Scientist: The target is the small subunit of exodeoxyribonuclease 7 from Actinomycetes. The site runs along its helices, where hydrophobic and charged side chains mingle.

The target sequence is: MSKEISSLSYEQARDELQLVVQQLEQQNVSLEASMELWERGEALAKHCEQWLSGARKKLDKAAKDRQAK

The starting design, a 94-residue, three-helix minibinder, is: SDEEKAILAKKIKILYKDLKKKAKRLKKIIAKNAKLQKEIEKVLKAAEENEEDDEEIDEALEELEEAVDDLGEAFKEFAEALGALIKTAKKYLQ

A model of the two together, with the target as the first chain:
């Protein structure tokens, strides 16, 4: 069973998202499995977006901290 | 009927082709973001060591904003294509 997405690193979530997309691209997945993969893919994509947004916040803070010097 | 299933099968083929197009774009964006991650980590490390410059930080911020937008848009388009395919496949199996 796949691990909780919150415990995944960005790299792990990104790699799994790519695999989910590839699996959904194939026609050999049942409709039930496709819906489960779709739901997980959405959560993985959100996790990746959160990492990117978090990195932006860190860079914003670094810029403000330098100006405060 | 056989005629109804033939019509749905043609529609499924078209929808699958669109899905593959959206999947290709999404996979390219995911790969681009993997490369961006490495660059961002370098800029963050330089910032922590007080060796960054404003231009590098500004460029990284612009790339991050684009990356968030691109990923969200590409996944939305992929998900919409997949939803259409699933809906049509459900009709075919009835």
């Amino acid at each position: 069973m796949s691990k909780e997405i919150s415990s995944l690193s960005y790299e792990q979530a990104r790699d799994e998202l790519q695999l989910v997309v590839q699996q959904l691209e194939q026609q050999n997945v049942s409709l039930e499995a496709s819906m489960e993969l779709w739901e997980r893919g959405e959560a993985l994509a959100k996790h990746c977006e959160q990492w990117l947004s978090g990195a932006r916040k860190k860079l914003d803070k670094a810029a403000k901290d330098r100006q405060a010097k | 009927s056989d005629e109804e299933k033939a019509i749905l099968a043609k529609k499924i083929k078209i929808l699958y082709k669109d899905l593959k197009k959206k999947a290709k774009r999404l996979k390219k964006i995911i790969a681009k973001n993997a490369k961006l991650q490495k660059e961002i980590e370098k800029v963050l490390k330089a910032a922590e060591e007080n060796e960054e410059d404003d231009e590098e930080i500004d460029e990284a911020l612009e790339e991050l904003e684009e990356a968030v937008d691109d990923l969200g848009e590409a996944f939305k388009e992929f998900a919409e294509a997949l939803g259409a395919l699933i809906k049509t496949a459900k009709k075919y199996l009835q």

Colleague: All the structures and binding effects we discuss are predicted rather than measured.

Scientist: Binder I40, in helix 2, rests on target L59. Is complex formation favoured or disfavoured by I40->M?

Colleague: Disfavoured, in the prediction, and no reliable binding arrangement emerges. Flexible methionine may fit less snugly than branched isoleucine. Only improvements carry forward, so the start remains our working design.

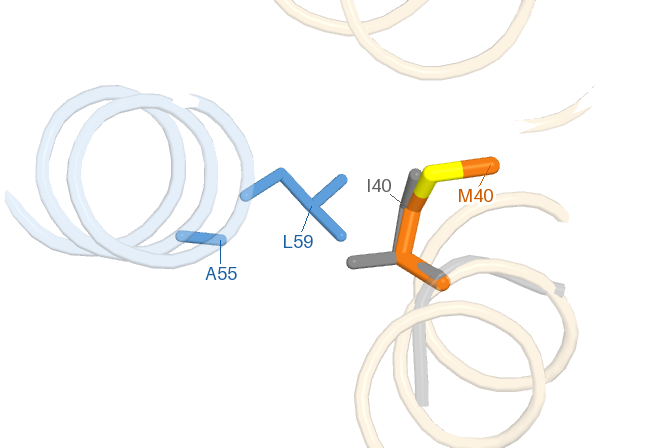
I40->M is shown near target A55 and L59, with the old side chain gray, the new one orange and target residues blue. Only one of the repeated predictions is pictured each time, with dashes for its possible hydrogen bonds; a bond that most other predictions lack is treated as absent in the text.

Scientist: Binder loop residue N50 has no steady partner. Would N50->W be a gain or a loss for binding?

Colleague: Neither one, as modelled. Tryptophan reaches target K69, but that terminal residue may be too mobile to anchor it.

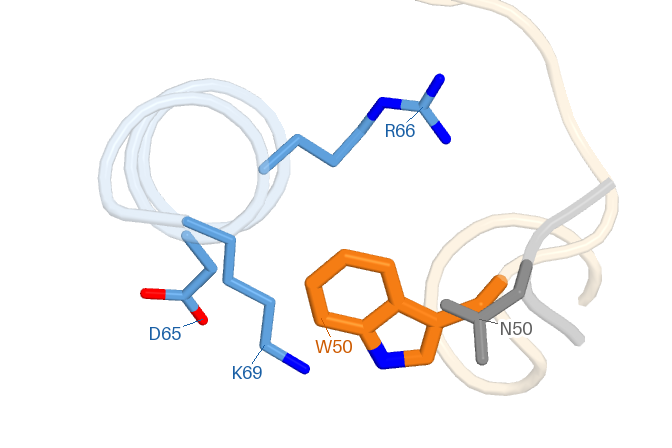
N50->W is shown with target D65, R66 and K69.

Scientist: In helix 1, A23 lies against target E25. How would A23->S change the binder's engagement?

Colleague: It leaves predicted engagement about the same. Serine hydrogen-bonds to E25, while binder K27 loses contact with target Q18. The new bond may merely replace one to water.

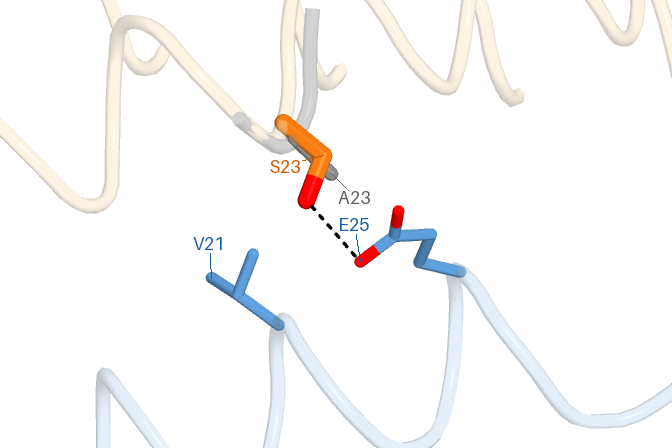
A23->S is shown with target V21 and E25.

Scientist: Nearby, L26 touches target V21. What happens to affinity when L26->W is introduced?

Colleague: Predicted affinity falls sharply, and the binder cannot be placed with confidence. The indole ring is probably too bulky here.

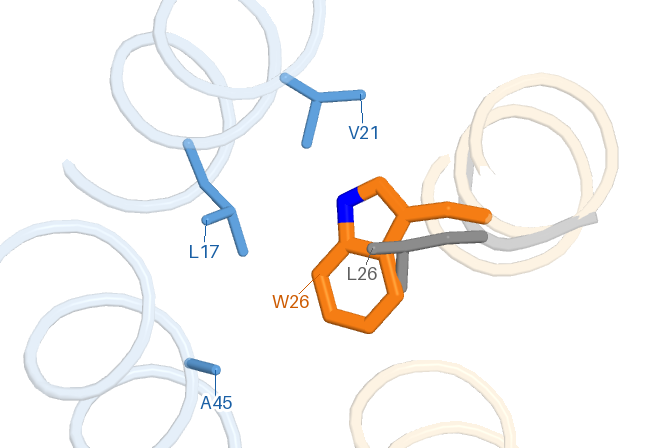
L26->W appears beside target L17, V21 and A45.

Scientist: Q37, in helix 2, contacts target Y10 and W51 and hydrogen-bonds to target R14. Is Q37->P likely to make the binder stickier?

Colleague: No, it is expected to be less sticky. Proline keeps the aromatic contacts but loses the hydrogen bond, and some packing elsewhere disappears. Lacking a backbone amide hydrogen, it may distort the helix.

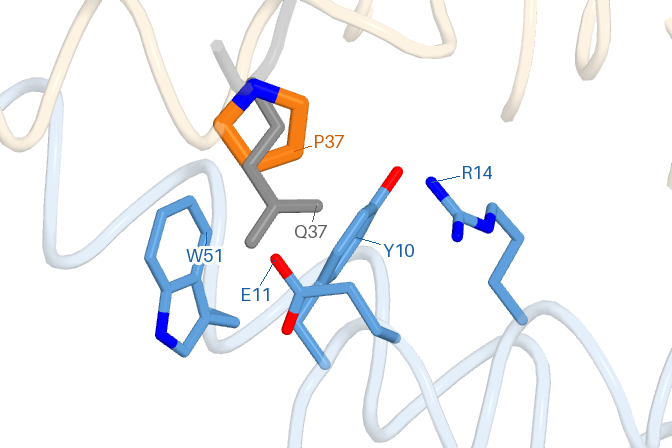
Q37->P is drawn with target Y10, E11, R14 and W51.

Scientist: I30, in helix 1, nestles against target R14, L17 and Q18. Does I30->S favour or disfavour complex formation?

Colleague: The prediction is that it disfavours it. No convincing complex results, presumably because small, polar serine cannot replace that hydrophobic packing.

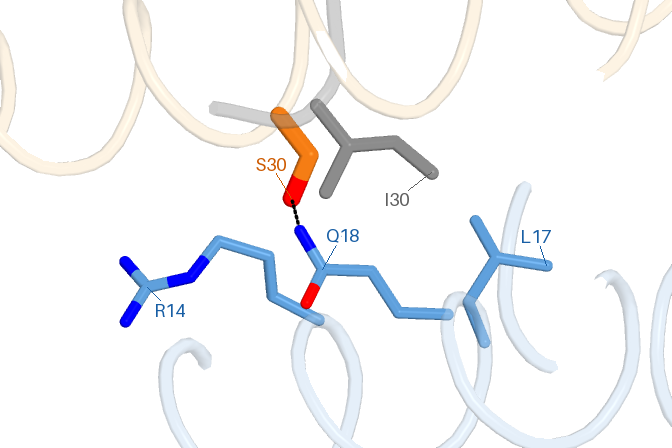
I30->S is shown with target R14, L17 and Q18.

Scientist: A89, in helix 3, only grazes target L31. Would A89->F be a gain or a loss?

Colleague: Neither is predicted. Phenylalanine still just brushes L31, so its bulk apparently buries little. Elsewhere, binder E52 loses its salt bridge to target R66.

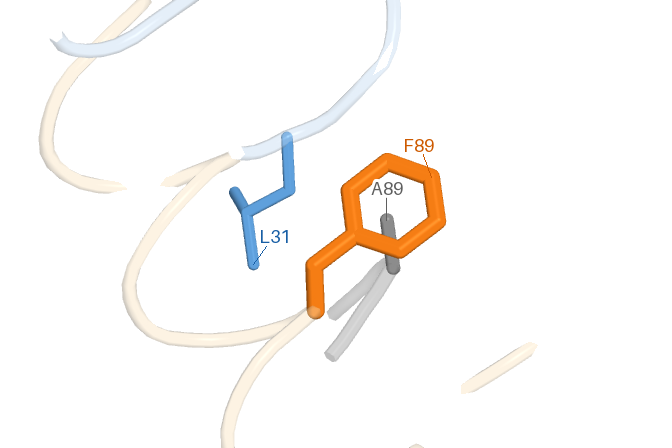
A89->F appears beside target L31.

Scientist: K20, in helix 1, leans on target E25. How would K20->L change engagement?

Colleague: Modelled engagement is essentially unchanged. Leucine also leans on E25, suggesting that this contact doesn't need a positive charge.

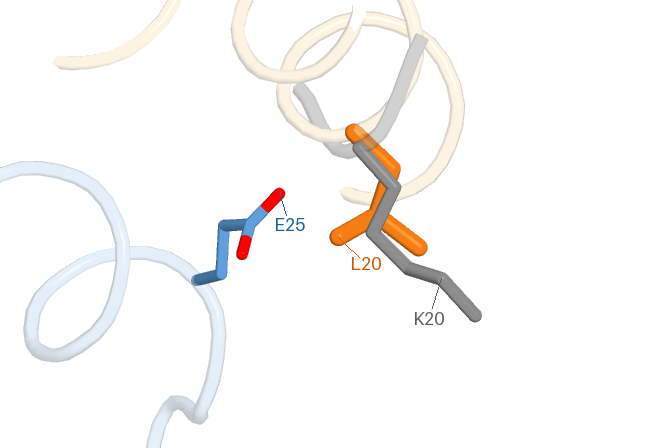
K20->L is drawn with target E25.

Scientist: Back at binder A23, against target E25, what happens to affinity with A23->Y?

Colleague: Computed affinity falls steeply, with no trustworthy bound structure. Since serine is tolerated, the position seems to have room for a small side chain but not a ring.

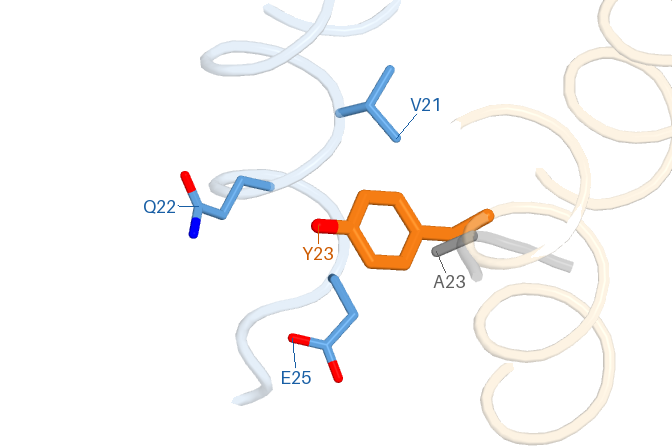
A23->Y is shown with target V21, Q22 and E25.

Scientist: L71, in helix 3, sits against target C48 and E49. Is L71->V likely to make the binder stickier?

Colleague: No, less sticky, by prediction, and its placement becomes uncertain. Valine is shorter and less suited to helices, and either could matter.

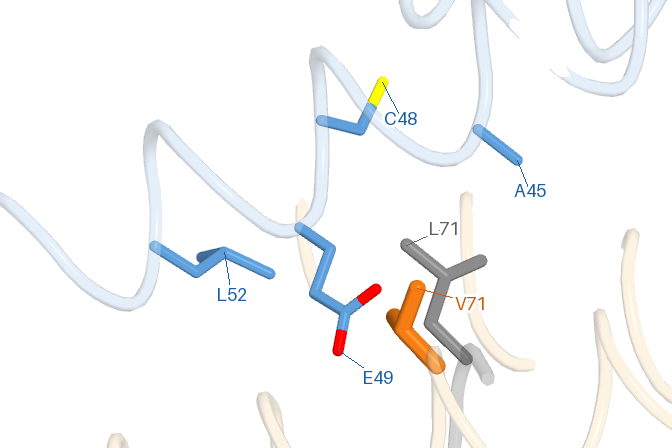
L71->V appears among target A45, C48, E49 and L52.

Scientist: Further along that helix, A79 meets target W38. Is complex formation favoured or disfavoured by A79->K?

Colleague: Neither; predicted formation is about the same. Lysine keeps the W38 contact and adds a salt bridge to target E42, perhaps offset by the cost of stripping water from the charges.

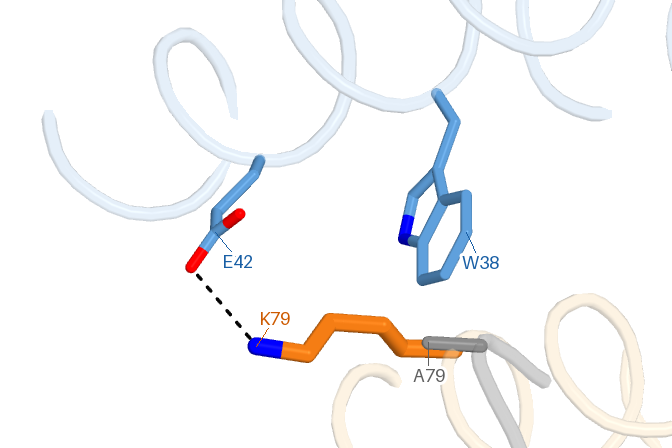
A79->K is drawn with target W38 and E42.

Scientist: K90, late in helix 3, skims target L31 and M35. Would K90->A be a gain or a loss?

Colleague: Neither one, as computed. Alanine retains only a faint touch on L31, so the lysine seems to contribute little here.

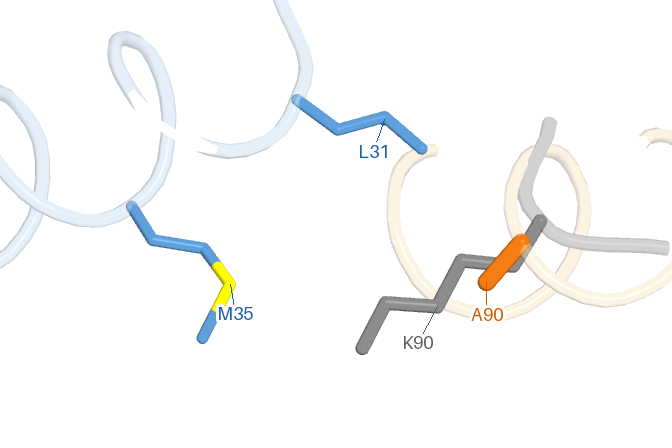
K90->A is shown with target L31 and M35.

Scientist: The working design still has Q37, touching target Y10 and W51 and bonding to target R14. How would Q37->S change engagement?

Colleague: It strengthens predicted engagement, so this mutation joins the working design. Serine keeps the aromatic contacts without the R14 bond, and binder K90 settles against target L31. These contacts don't clearly explain the gain. They do suggest that proline's setback involves more than losing that bond.

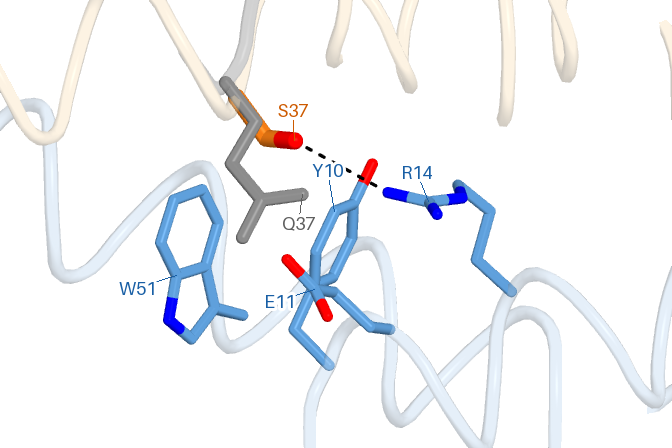
Q37->S appears with target Y10, E11, R14 and W51.

Scientist: Then this step builds on S37. L82, in helix 3, presses on target L24 and W38. What happens to affinity with L82->A?

Colleague: Predicted affinity falls. Alanine loses L24 and hardly reaches W38, while binder L71 leaves target C48 and E49. Polar contacts gained elsewhere apparently cannot replace that packing.

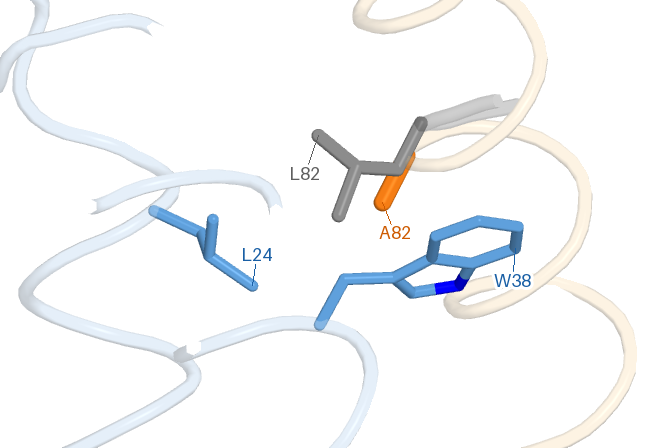
L82->A is drawn with target L24 and W38.

Scientist: In the working design, L71 still meets target C48 and E49. Is L71->Y likely to make the binder stickier?

Colleague: No, it is modelled as less sticky. Tyrosine adds target L17 and A45, but binder G72 loses its backbone hydrogen bond to target E49, and binder A79 leaves target W38. With valine also worse, leucine's size and shape seem to fit better.

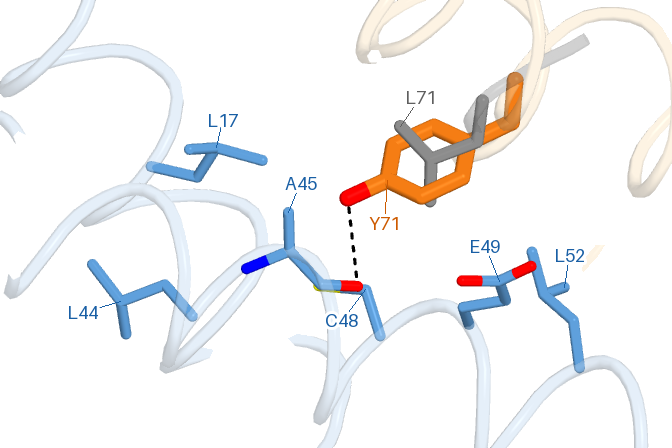
L71->Y is shown among target L17, L44, A45, C48, E49 and L52.

Scientist: Binder I30 spans target R14, L17 and Q18. Is complex formation favoured or disfavoured by I30->V?

Colleague: Disfavoured, in the prediction. Valine holds R14 and Q18 but loses L17. Together with the serine result, that suggests isoleucine's full reach matters.

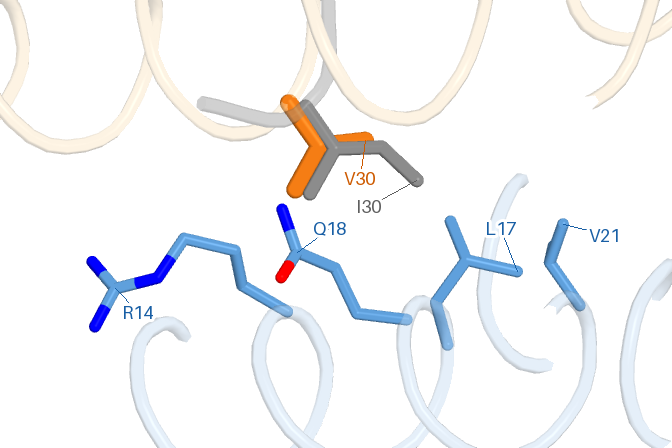
I30->V appears with target R14, L17, Q18 and V21.

Scientist: At binder L82, against target L24 and W38, would L82->I be a gain or a loss?

Colleague: Neither is expected, so leucine stays. Isoleucine keeps both partners, and binder L85 picks up target Q27. Given alanine's result, hydrophobic bulk seems to matter more here than branching.

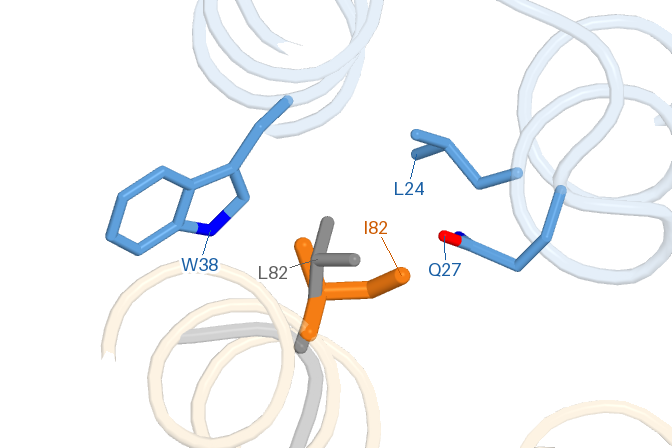
L82->I is drawn with target L24, Q27 and W38.

Scientist: I86, in helix 3, contacts target L31, M35 and W38. How would I86->R change engagement?

Colleague: It greatly strengthens predicted engagement and enters the working design. Arginine lies along target M35 and E39 and forms a salt bridge with target E42. The binder also shifts: its Y16 hydrogen bond moves from the backbone of target E25 to that of L24, its L19 meets target L24, and its A23 and L26 lose their contacts. A long, positive side chain plausibly suits this acidic patch, though the rearrangement may supply part of the gain.

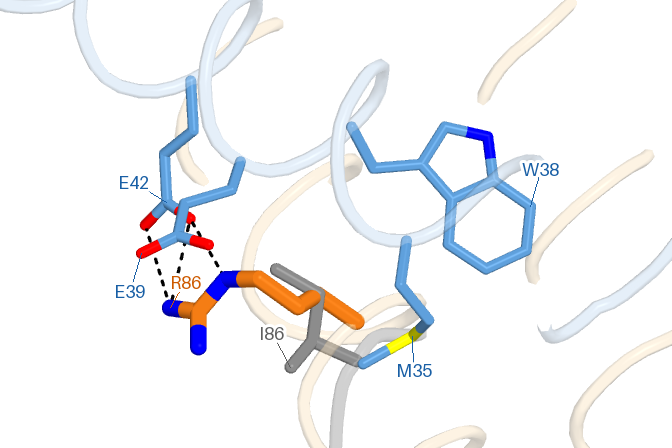
I86->R is shown with target M35, W38, E39 and E42, with the old binder laid onto the new pose.

Scientist: Which design comes out best overall?

Colleague: The one carrying Q37->S + I86->R. It is predicted to bind far better than the start, with a confidently modelled interface.

Its sequence is: SDEEKAILAKKIKILYKDLKKKAKRLKKIIAKNAKLSKEIEKVLKAAEENEEDDEEIDEALEELEEAVDDLGEAFKEFAEALGALRKTAKKYLQ

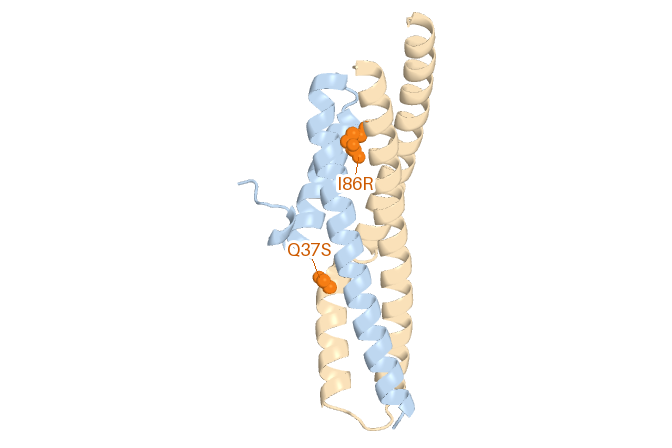
The whole final complex is shown with the target pale blue, the binder pale orange and the side chains that differ from the start as orange spheres.

Scientist: So what does this target want from a binder?

Colleague: The predictions favour closely fitted hydrophobic side chains bordered by complementary charges. In the final complex, binder F75 and F78 cover the area around target L17, binder L82 and L85 meet target W38, and binder I40, L44 and L64 gather on target L59. Salt bridges join binder K27 to target E25, binder D58 to target R66, and binder E65 and D69 to target R56.

Among the binder mutations, the predictions favour serine at 37 and especially arginine at 86, reaching target E42. A salt bridge alone is no guarantee, since lysine at 79 reaches the same glutamate without benefit. The substitutions at 20, 50, 89 and 90 also change little.

Judging from the steps before the binder shifts, they favour keeping isoleucine at 30 and 40, leucine at 26 and 71, leucine or isoleucine at 82, and something small at 23. They argue against large rings at 23, 26 and 71, proline at 37, methionine at 40, and shorter side chains at 30, 71 and 82.